# Reshaping a nanobody against a RovC-like DNA binding protein

The target was a bacterial protein annotated as a T6SS transcription factor with a RovC-like DNA binding domain.

Target sequence: MSRSGFKDSPPLTERVNAYDEAHLATYLRLLDAAEEGADWREVVKIVFGLDADADPLRAKHMHDSHLARARWMTEHGYRHLLQPRMQ

Starting nanobody (VHH): QVQLQESGGGLVQPGGSLRLSCAASGFTSGIQLEYWVRQAPGEGREWVSVIFVRIGITYYADSVKGRFTIARDNVKNTLYLLMDSLKSDDTAVYYCAALKLEGPGDDVSIHWGQGTQVTVSS

Structure prediction before any mutation:
């Protein structure tokens, strides 16, 4: 288990869920790292606190699944993020 | 820490154009999204347009698609809203807002400008 309460993969729901709300910063950091072409091994250490050498399959899965959800947030979830913050 | 200041509002005839600006100053590192919101008298707030600052993806409310354009000058830390084909329904106070990552944790913050009035009147 990561020290920040991360799941190995985000719950995949059709709408923004509580896990997404709690990890918005994580998603935004993953998107930034991907845009910069960062090495996923360094990303998982910084973002999730994982040592990719110790468990590379879990670390890769955790990175890729959260990045995929982060991209989903930019395409489908952004309206929900804007609506609560406008109140 | 972060200050946002809108400008460029005013009185314009229907069919006219305006360009709103939002200058960001202070501790602007970590800003990830910037967006425009408007509020007409007696109504709730309505989001207008958003830009993901780092990746450049933009979205628009259906009511403004094809007429408004959001853009950002990353050198000047200035957000723009180019408004064309203005209608009376566009009359509102327009606010800019920024969503910023705070440090390495899960904290995000929202920063708001003071607003600029746009009035579309014949």
């Amino acid at each position: 288990m990561s020290r920040s309460g991360f799941k190995d993969s985000p719950p995949l729901t059709e709408r923004v869920n509580a896990y997404d709300e709690a990890h918005l910063a994580t998603y935004l950091r993953l998107l930034d790292a991907a845009e910069e072409g960062a090495d996923w091994r360094e990303v998982v250490k910084i973002v999730f606190g994982l040592d990719a050498d110790a468990d590379p399959l879990r670390a890769k899965h955790m990175h890729d699944s959260h990045l995929a959800r982060a991209r989903w947030m930019t395409e489908h979830g952004y309206r929900h993020l804007l609506q609560p913050r406008m109140q | 820490q972060v200050q946002l200041q809108e400008s460029g509002g005013g009185l314009v005839q229907p069919g006219g154009s305006l360009r709103l600006s939002c200058a960001a100053s202070g501790f602007t590192s970590g800003i990830q999204l910037e967006y425009w919101v408007r509020q007409a008298p007696g109504e709730g707030r309505e989001w207008v347009s958003v830009i993901f600052v780092r990746i450049g993806i933009t979205y628009y409310a259906d009511s403004v698609k094809g007429r408004f354009t959001i853009a950002r000058d990353n050198v000047k830390n200035t957000l723009y809203l180019l408004m064309d084909s203005l209608k009376s329904d566009d009359t509102a106070v327009y606010y800019c807002a920024a969503l910023k990552l705070e440090g390495p944790g899960d904290d995000v913050s929202i920063h708001w400008g003071q607003g600029t009035q746009v009035t579309v009147s014949s």

Numbering runs sequentially along each chain and follows no antibody scheme. All structures and binding effects described here were computed; none was measured.

The site was largely helical. One stretch of the target, A22 to E36, offered nonpolar L24, A25, L28 and L31 alongside basic R29 and acidic D32, E35 and E36. Another contributed T74, Y78, L82 and R85.

In the starting model, binder Q32 in CDR1 and R54 and I55 in CDR2 met the acidic residues. Binder Y35, W47, V50, F52 and Y59 covered target T74, Y78 and L82. In CDR3, L101 lay against target A25, L28 and R29, while the backbone of G103, P104 and G105 hydrogen-bonded to that arginine. Each step changed binder residues in the best design so far.

## Step 1: Q32→Y + D106→R

This pair was inferior to the starting design by the score. Binder Q32 had rested on target L28 and hydrogen-bonded to target D32, while binder D106 only grazed target A22, A25 and T26. The variant could not be placed reliably, so no new contacts explained the result. The starting design was kept.

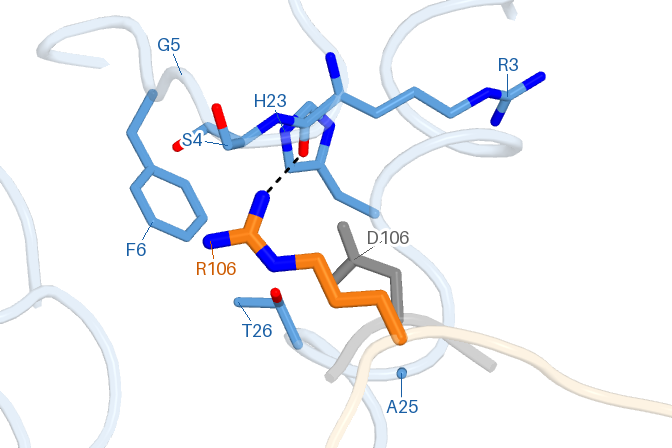
D106→R near target H23, A25 and T26, with the old side chain gray, the new one orange and target residues blue. The close-ups each come from a single predicted structure, whose polar contacts are dashed; only those that persist from model to model count as bonds in the text.

## Step 2: Q32→R + D106→E

These changes were predicted to be strongly beneficial, and both were carried forward. Binder R32 kept the contact with target L28 and formed a salt bridge to target D32. Binder E106 packed against target H23 and hydrogen-bonded to both the side chain and backbone of target T26. Glutamate is one methylene longer than aspartate, which probably supplied the reach. Either change, or both, could have produced the gain.

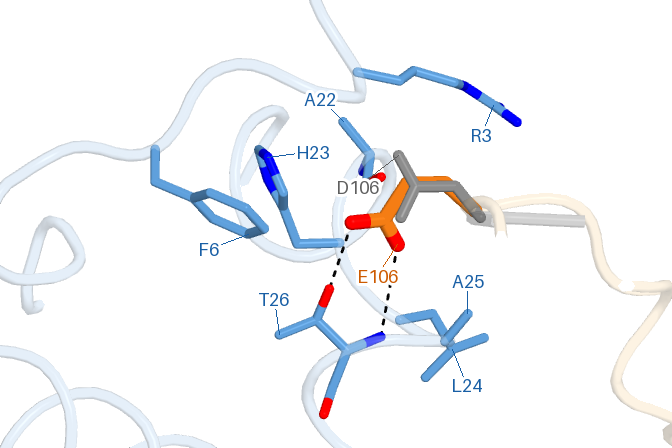
D106→E beside target A22, H23, A25 and T26.

## Step 3: R32→F + E106→D

By the score, this variant was inferior to the best design so far and was dropped. Binder F32 lay against target L28, L31 and D32, but an uncharged ring cannot make a salt bridge. Binder D106 lost the hold on target H23 and T26, only brushing A25 and R29. The added nonpolar contact apparently did not repay the polar losses.

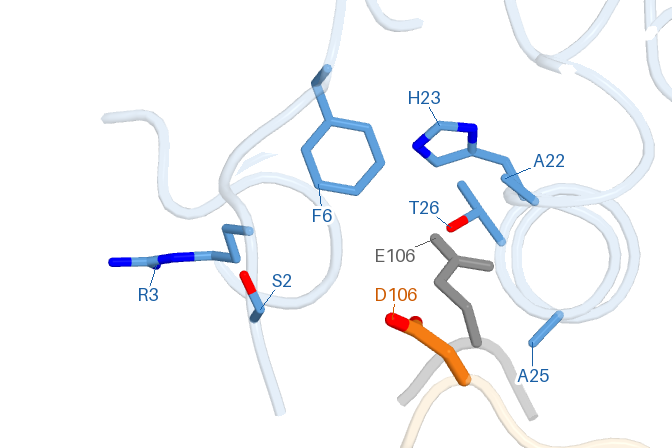
E106→D with target A22, H23, A25 and T26.

## Step 4: R32→K + E106→D

The pair was predicted to be deleterious and was not kept. Binder K32 preserved the salt bridge to target D32, but binder D106 lacked the hydrogen bonds to target T26. Elsewhere, binder R54 lost its bridge to target D32, and binder V108 left target A25. Both changes conserved charge, so side-chain length and shape seemed to matter too.

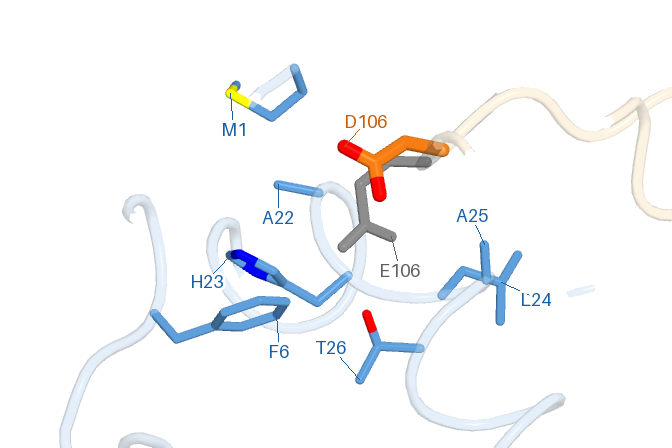
E106→D near target H23, L24, A25 and T26.

## Step 5: Y35→R + F52→N

This design was far inferior by the score and was discarded. Binder Y35 had covered target L82, and binder F52 had covered target T74 and Y78. No dependable model of the new complex emerged. Trading two aromatic rings for charged and polar groups plausibly spoiled the packing on this largely nonpolar patch.

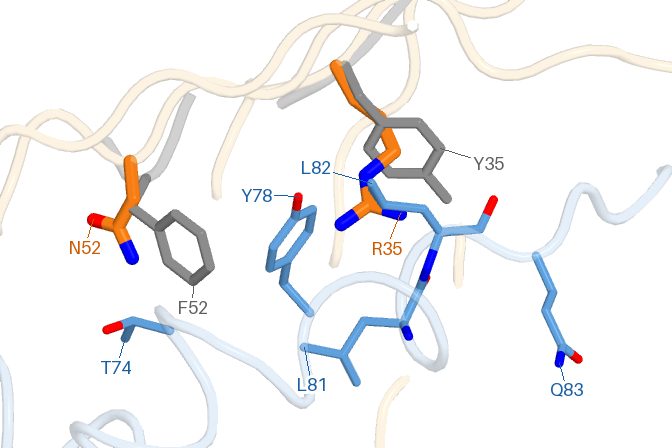
Y35→R + F52→N laid onto the earlier design's pose, with target T74, Y78 and L82.

## Step 6: L101→G + V108→I

The predicted effect was strongly deleterious, so the step 2 design stayed. Binder L101 had touched target A25 and L28, with binder V108 also on A25. The variant's placement was uncertain. Glycine removes a side chain and loosens a loop, which may have hurt, but the bulkier isoleucine could also have contributed.

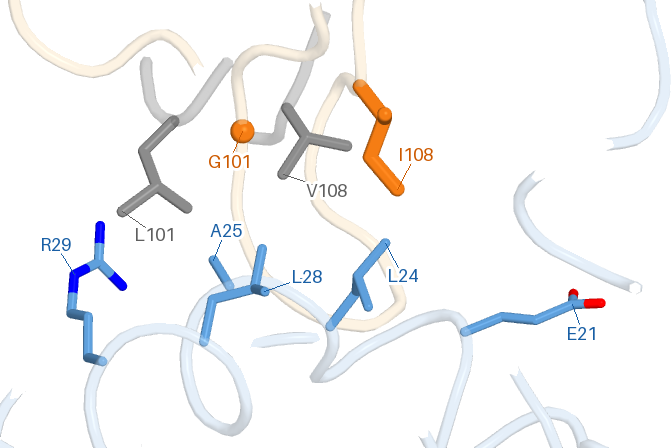
L101→G + V108→I overlaid on the earlier pose, with target L24, A25, L28 and R29.

## Step 7: R54→F + E106→H

These changes gave an inferior design by the score and were set aside. Binder R54 had formed salt bridges with target D32 and E36, whereas F54 only skimmed target D32 and E35. Binder H106 met target F6 in place of H23 and T26. Both positions gave up polar interactions, a likely reason for the decline.

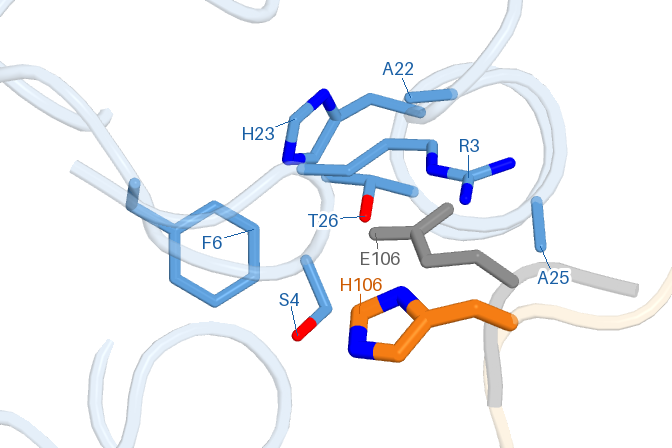
E106→H among target F6, H23, A25 and T26.

## Step 8: R32→N + L33→I

This pair was predicted to be beneficial and became part of the best design so far. Binder N32 stayed on target L28 and exchanged the salt bridge with target D32 for a hydrogen bond. Binder I33 settled against target L28, which the leucine had hardly reached.

Binder F52, I55 and Y59 gained contacts with target L28, L31 and E75, respectively, while binder W47 and V50 left target L82. Closer packing around target L28 may have outweighed the losses, although neither change was tested alone.

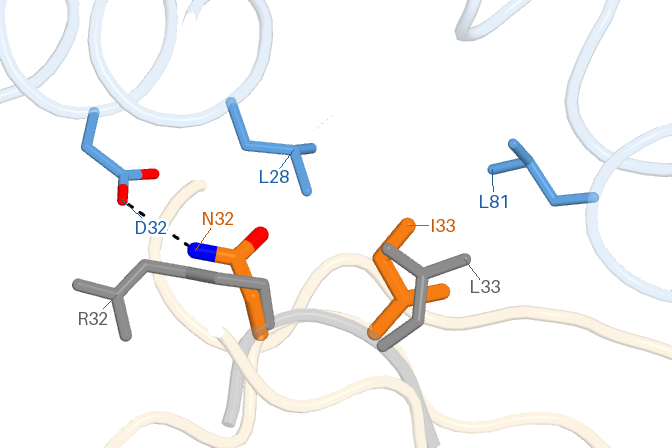
R32→N + L33→I with target L28, D32 and L81.

## Step 9: I55→M + E106→Y

Against the step 8 design, this one was far inferior by the score and was dropped. Binder M55 touched target L31 and E35, as isoleucine had. Binder Y106 lay on target F6, giving up the H23 contact and the hydrogen bonds to target A25 and T26. Binder F52 also left target L28. The missing hydrogen bonds offered the clearest explanation, though methionine may have shared the cost.

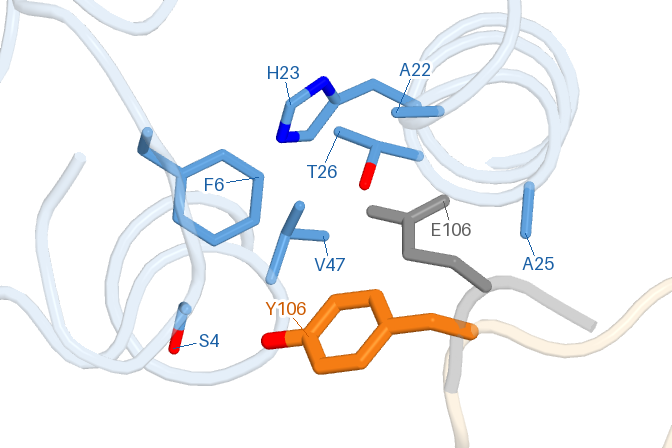
E106→Y near target F6, H23, A25 and T26.

## Step 10: I55→L + I57→L

The two leucines were predicted to be deleterious together and were not adopted. Binder L55 still met target L31 and E35, and binder L57 reached target T74, where I57 had made no consistent contact. These contacts did not explain the decline.

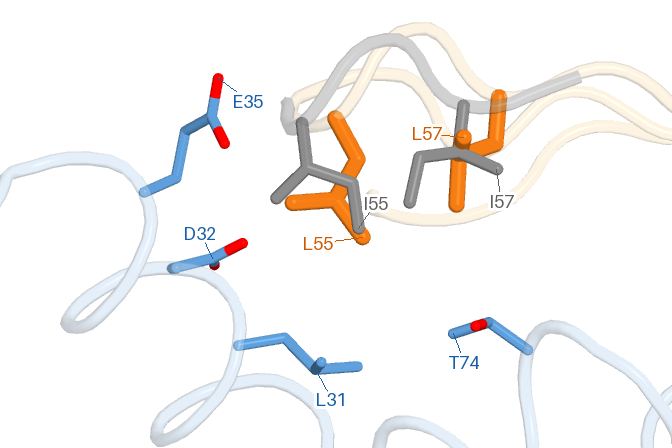
I55→L + I57→L beside target L31, E35 and T74.

## Step 11: F52→T + I55→K + G105→E

By the score, the triple change was far inferior, and it was discarded. Binder F52 had packed against target L28 and T74, binder I55 against target L31 and E35, and the binder's G105 backbone had bonded to target R29. Lysine near E35 and glutamate near R29 might look complementary, but no trustworthy pose supported either pairing. Lost packing or a strained loop may have dominated.

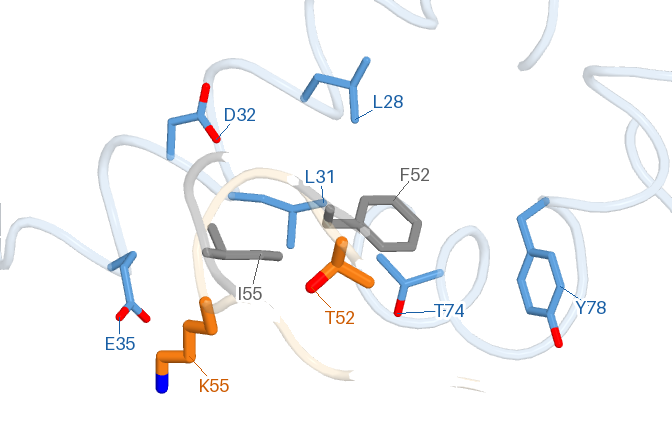
F52→T + I55→K placed on the earlier pose, with target L28, L31, E35 and T74.

## Step 12: R54→N + I55→P + I110→F

This combination was predicted to be strongly deleterious and was not kept. Binder N54 made a hydrogen bond to target D32 in place of a salt bridge, and binder P55 left target L31 and scarcely reached E35. Binder F110 stayed on target R85. Binder W47 gained target M86, but binder F52 and Y59 lost target L28 and E75. Proline restricts the backbone, so it may have disturbed CDR2 more widely.

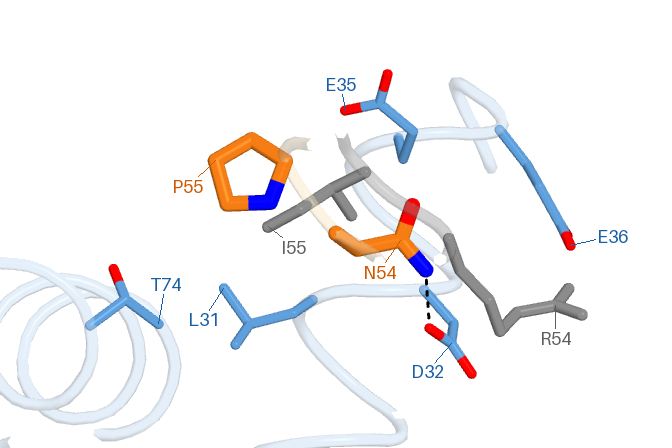
R54→N + I55→P with target L31, D32, E35 and E36.

## Step 13: Y35→R + L101→F

The result was far inferior by the score, and the step 8 design remained. Binder Y35 had rested on target L82, and binder L101 on target A25 and L28. With no reliable pose, the cause stayed open: arginine may have put charge against a leucine, or phenylalanine may have crowded the helix.

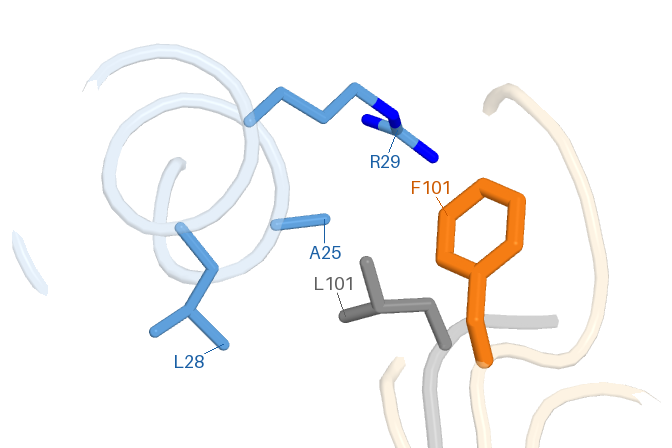
L101→F superimposed on the earlier pose, with target A25, L28 and R29.

## Step 14: R54→Y + I55→N

A strongly deleterious effect was predicted, and neither change was retained. Binder R54 had paired its charge with target D32, while binder I55 lay on target L31 and E35. The new complex could not be modelled with confidence. Removing a positive charge and a nonpolar neighbor together probably left CDR2 poorly matched to this acidic end of the helix.

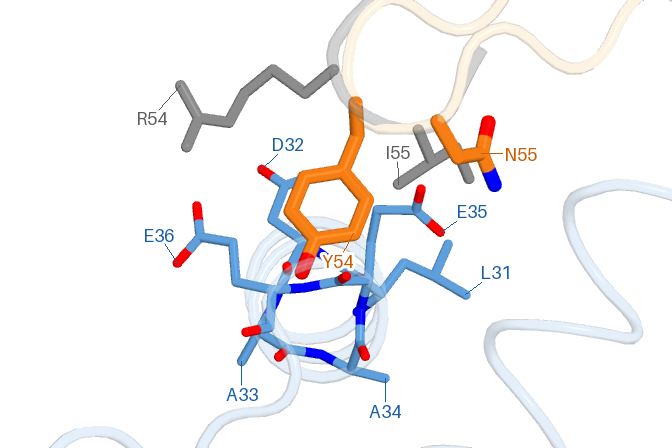
R54→Y + I55→N laid onto the earlier pose, with target L31, D32, E35 and E36.

## Step 15: N32→K + I57→L + E106→D

This set was inferior by the score and was dropped. Binder K32 gained a salt bridge to target D32, but binder R54 lost its own. Binder L57, R54 and L101 picked up packing on target T74, E36 and R29, respectively. Binder D106 again lacked glutamate's hydrogen bonds to the target helix, a loss that may have outweighed those additions.

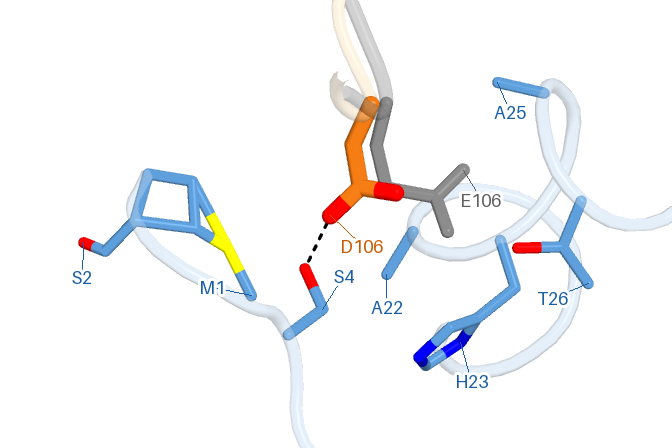
E106→D near target S4, A22, A25 and T26.

## Step 16: L99→S + G105→Y

These changes were predicted to be strongly deleterious and were discarded. Binder L99 had only grazed target L28 and L81, and binder G105 had offered its backbone to target R29. No convincing placement was found. Glycine permits backbone angles that tyrosine disfavors, so the loop may have changed shape; L99 may also have supported the nanobody's own structure.

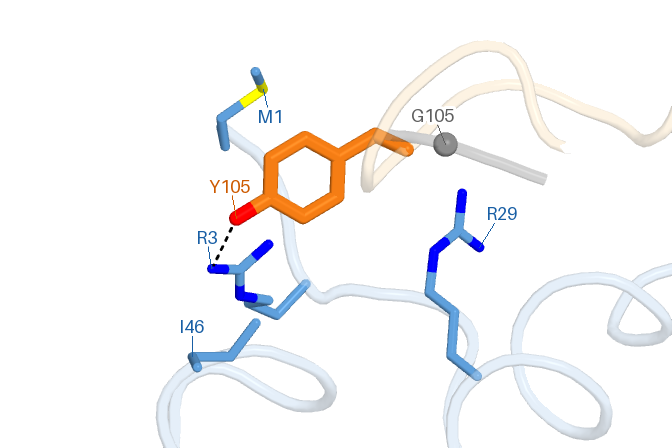
G105→Y with target M1, R3, R29 and I46.

## Step 17: N32→R + E34→M + I57→L

This variant was superior by the score, and all three changes were carried forward. Binder R32 restored the salt bridge to target D32 while staying on L28. Binder L57 reached target T74, and binder E106 added a contact with target A22. Binder position 34 had no consistent target contact before or after, so any effect there was presumably indirect. L57 had also appeared in two inferior variants, and no single change could take the credit.

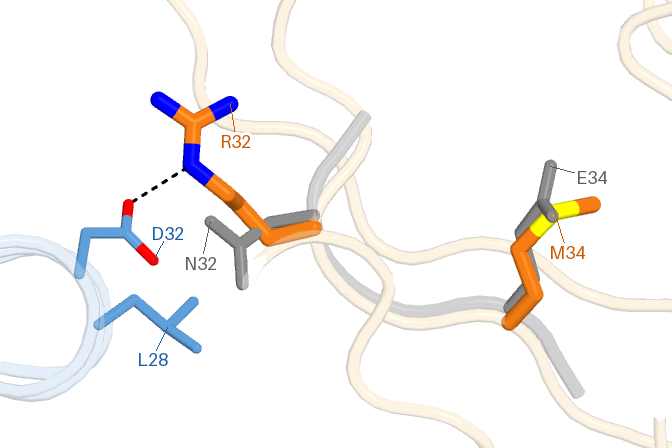
N32→R + E34→M with target L28 and D32.

## Step 18: R32→F + I55→S + P104→D

Relative to the step 17 design, the trio was predicted to be strongly deleterious and was not kept. Binder R32 had bridged to target D32, binder I55 had covered target L31 and E35, and the binder's P104 backbone had bonded to target R29. The variant had no dependable pose. Losing charge, nonpolar bulk and loop rigidity could each have contributed.

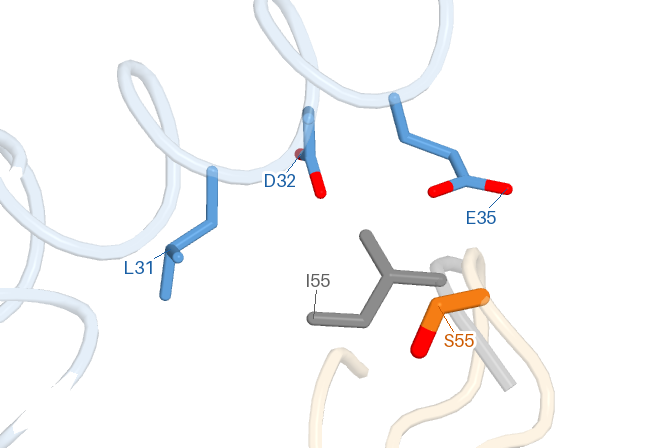
I55→S overlaid on the earlier pose, with target L31, D32 and E35.

## Step 19: F52→N + I55→S

By the score, this pair was far inferior, and it was dropped. Binder F52 had spanned target L28, T74 and Y78, whereas N52 only brushed target L31. Binder S55 left target L31 and hardly met E35.

The nanobody shifted. Its R32, L99 and V108 gained packing on target D32, Y78 and L28, but its L57 left target T74, and its Y35 and Y59 lost hydrogen bonds to target Y78 and T74. The two nonpolar side chains together seemed to have helped position the whole binder.

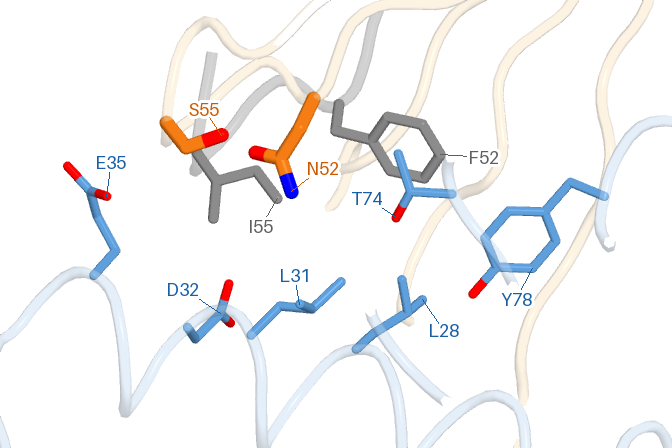
F52→N + I55→S among target L28, L31, E35, T74 and Y78.

## The resulting design and the target's preferences

The overall best design came from step 17 and was far superior to the start by the score, with a confidently predicted interface. It carried Q32→R + L33→I + E34→M + I57→L + D106→E.

Final sequence: QVQLQESGGGLVQPGGSLRLSCAASGFTSGIRIMYWVRQAPGEGREWVSVIFVRIGLTYYADSVKGRFTIARDNVKNTLYLLMDSLKSDDTAVYYCAALKLEGPGEDVSIHWGQGTQVTVSS

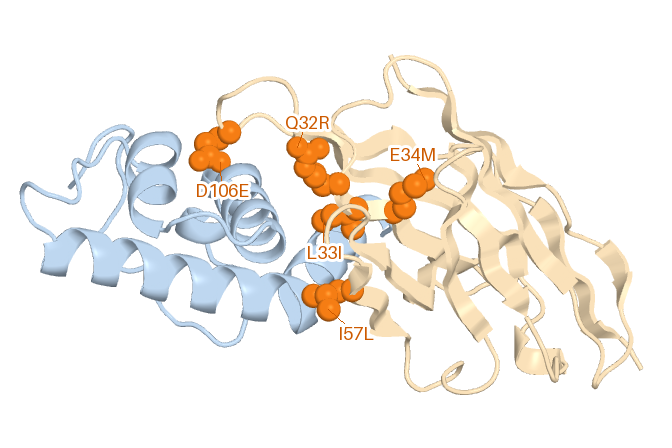
The whole final complex, with the target pale blue, the binder pale orange and side chains that differ from the start as orange spheres.

Because changes always came in groups, preferences at single positions were inferences. The predictions favored glutamate at binder position 106, long enough to lie against target H23 and hydrogen-bond to A25 and T26. At binder position 32 they favored a hydrogen-bond donor for target D32, with arginine and asparagine both appearing in improved designs. They also favored keeping binder R54 beside that acid, although it made no salt bridge in the final model.

For packing, the predictions favored binder I33 on target L28, binder F52 across target L28, T74 and Y78, and binder I55 on target L31 and E35. Binder Y35 on target L82 and binder L101 on target A25 were best left in place, as was the binder's G103, P104 and G105 segment, whose backbone held target R29. Support for binder M34 and L57 was less direct.

The predictions disfavored designs with aromatic residues at binder positions 32 or 54, arginine at 35, small polar residues at 52, or any tested replacement at 55, 101 or 104 to 106, including the shortening of glutamate to aspartate.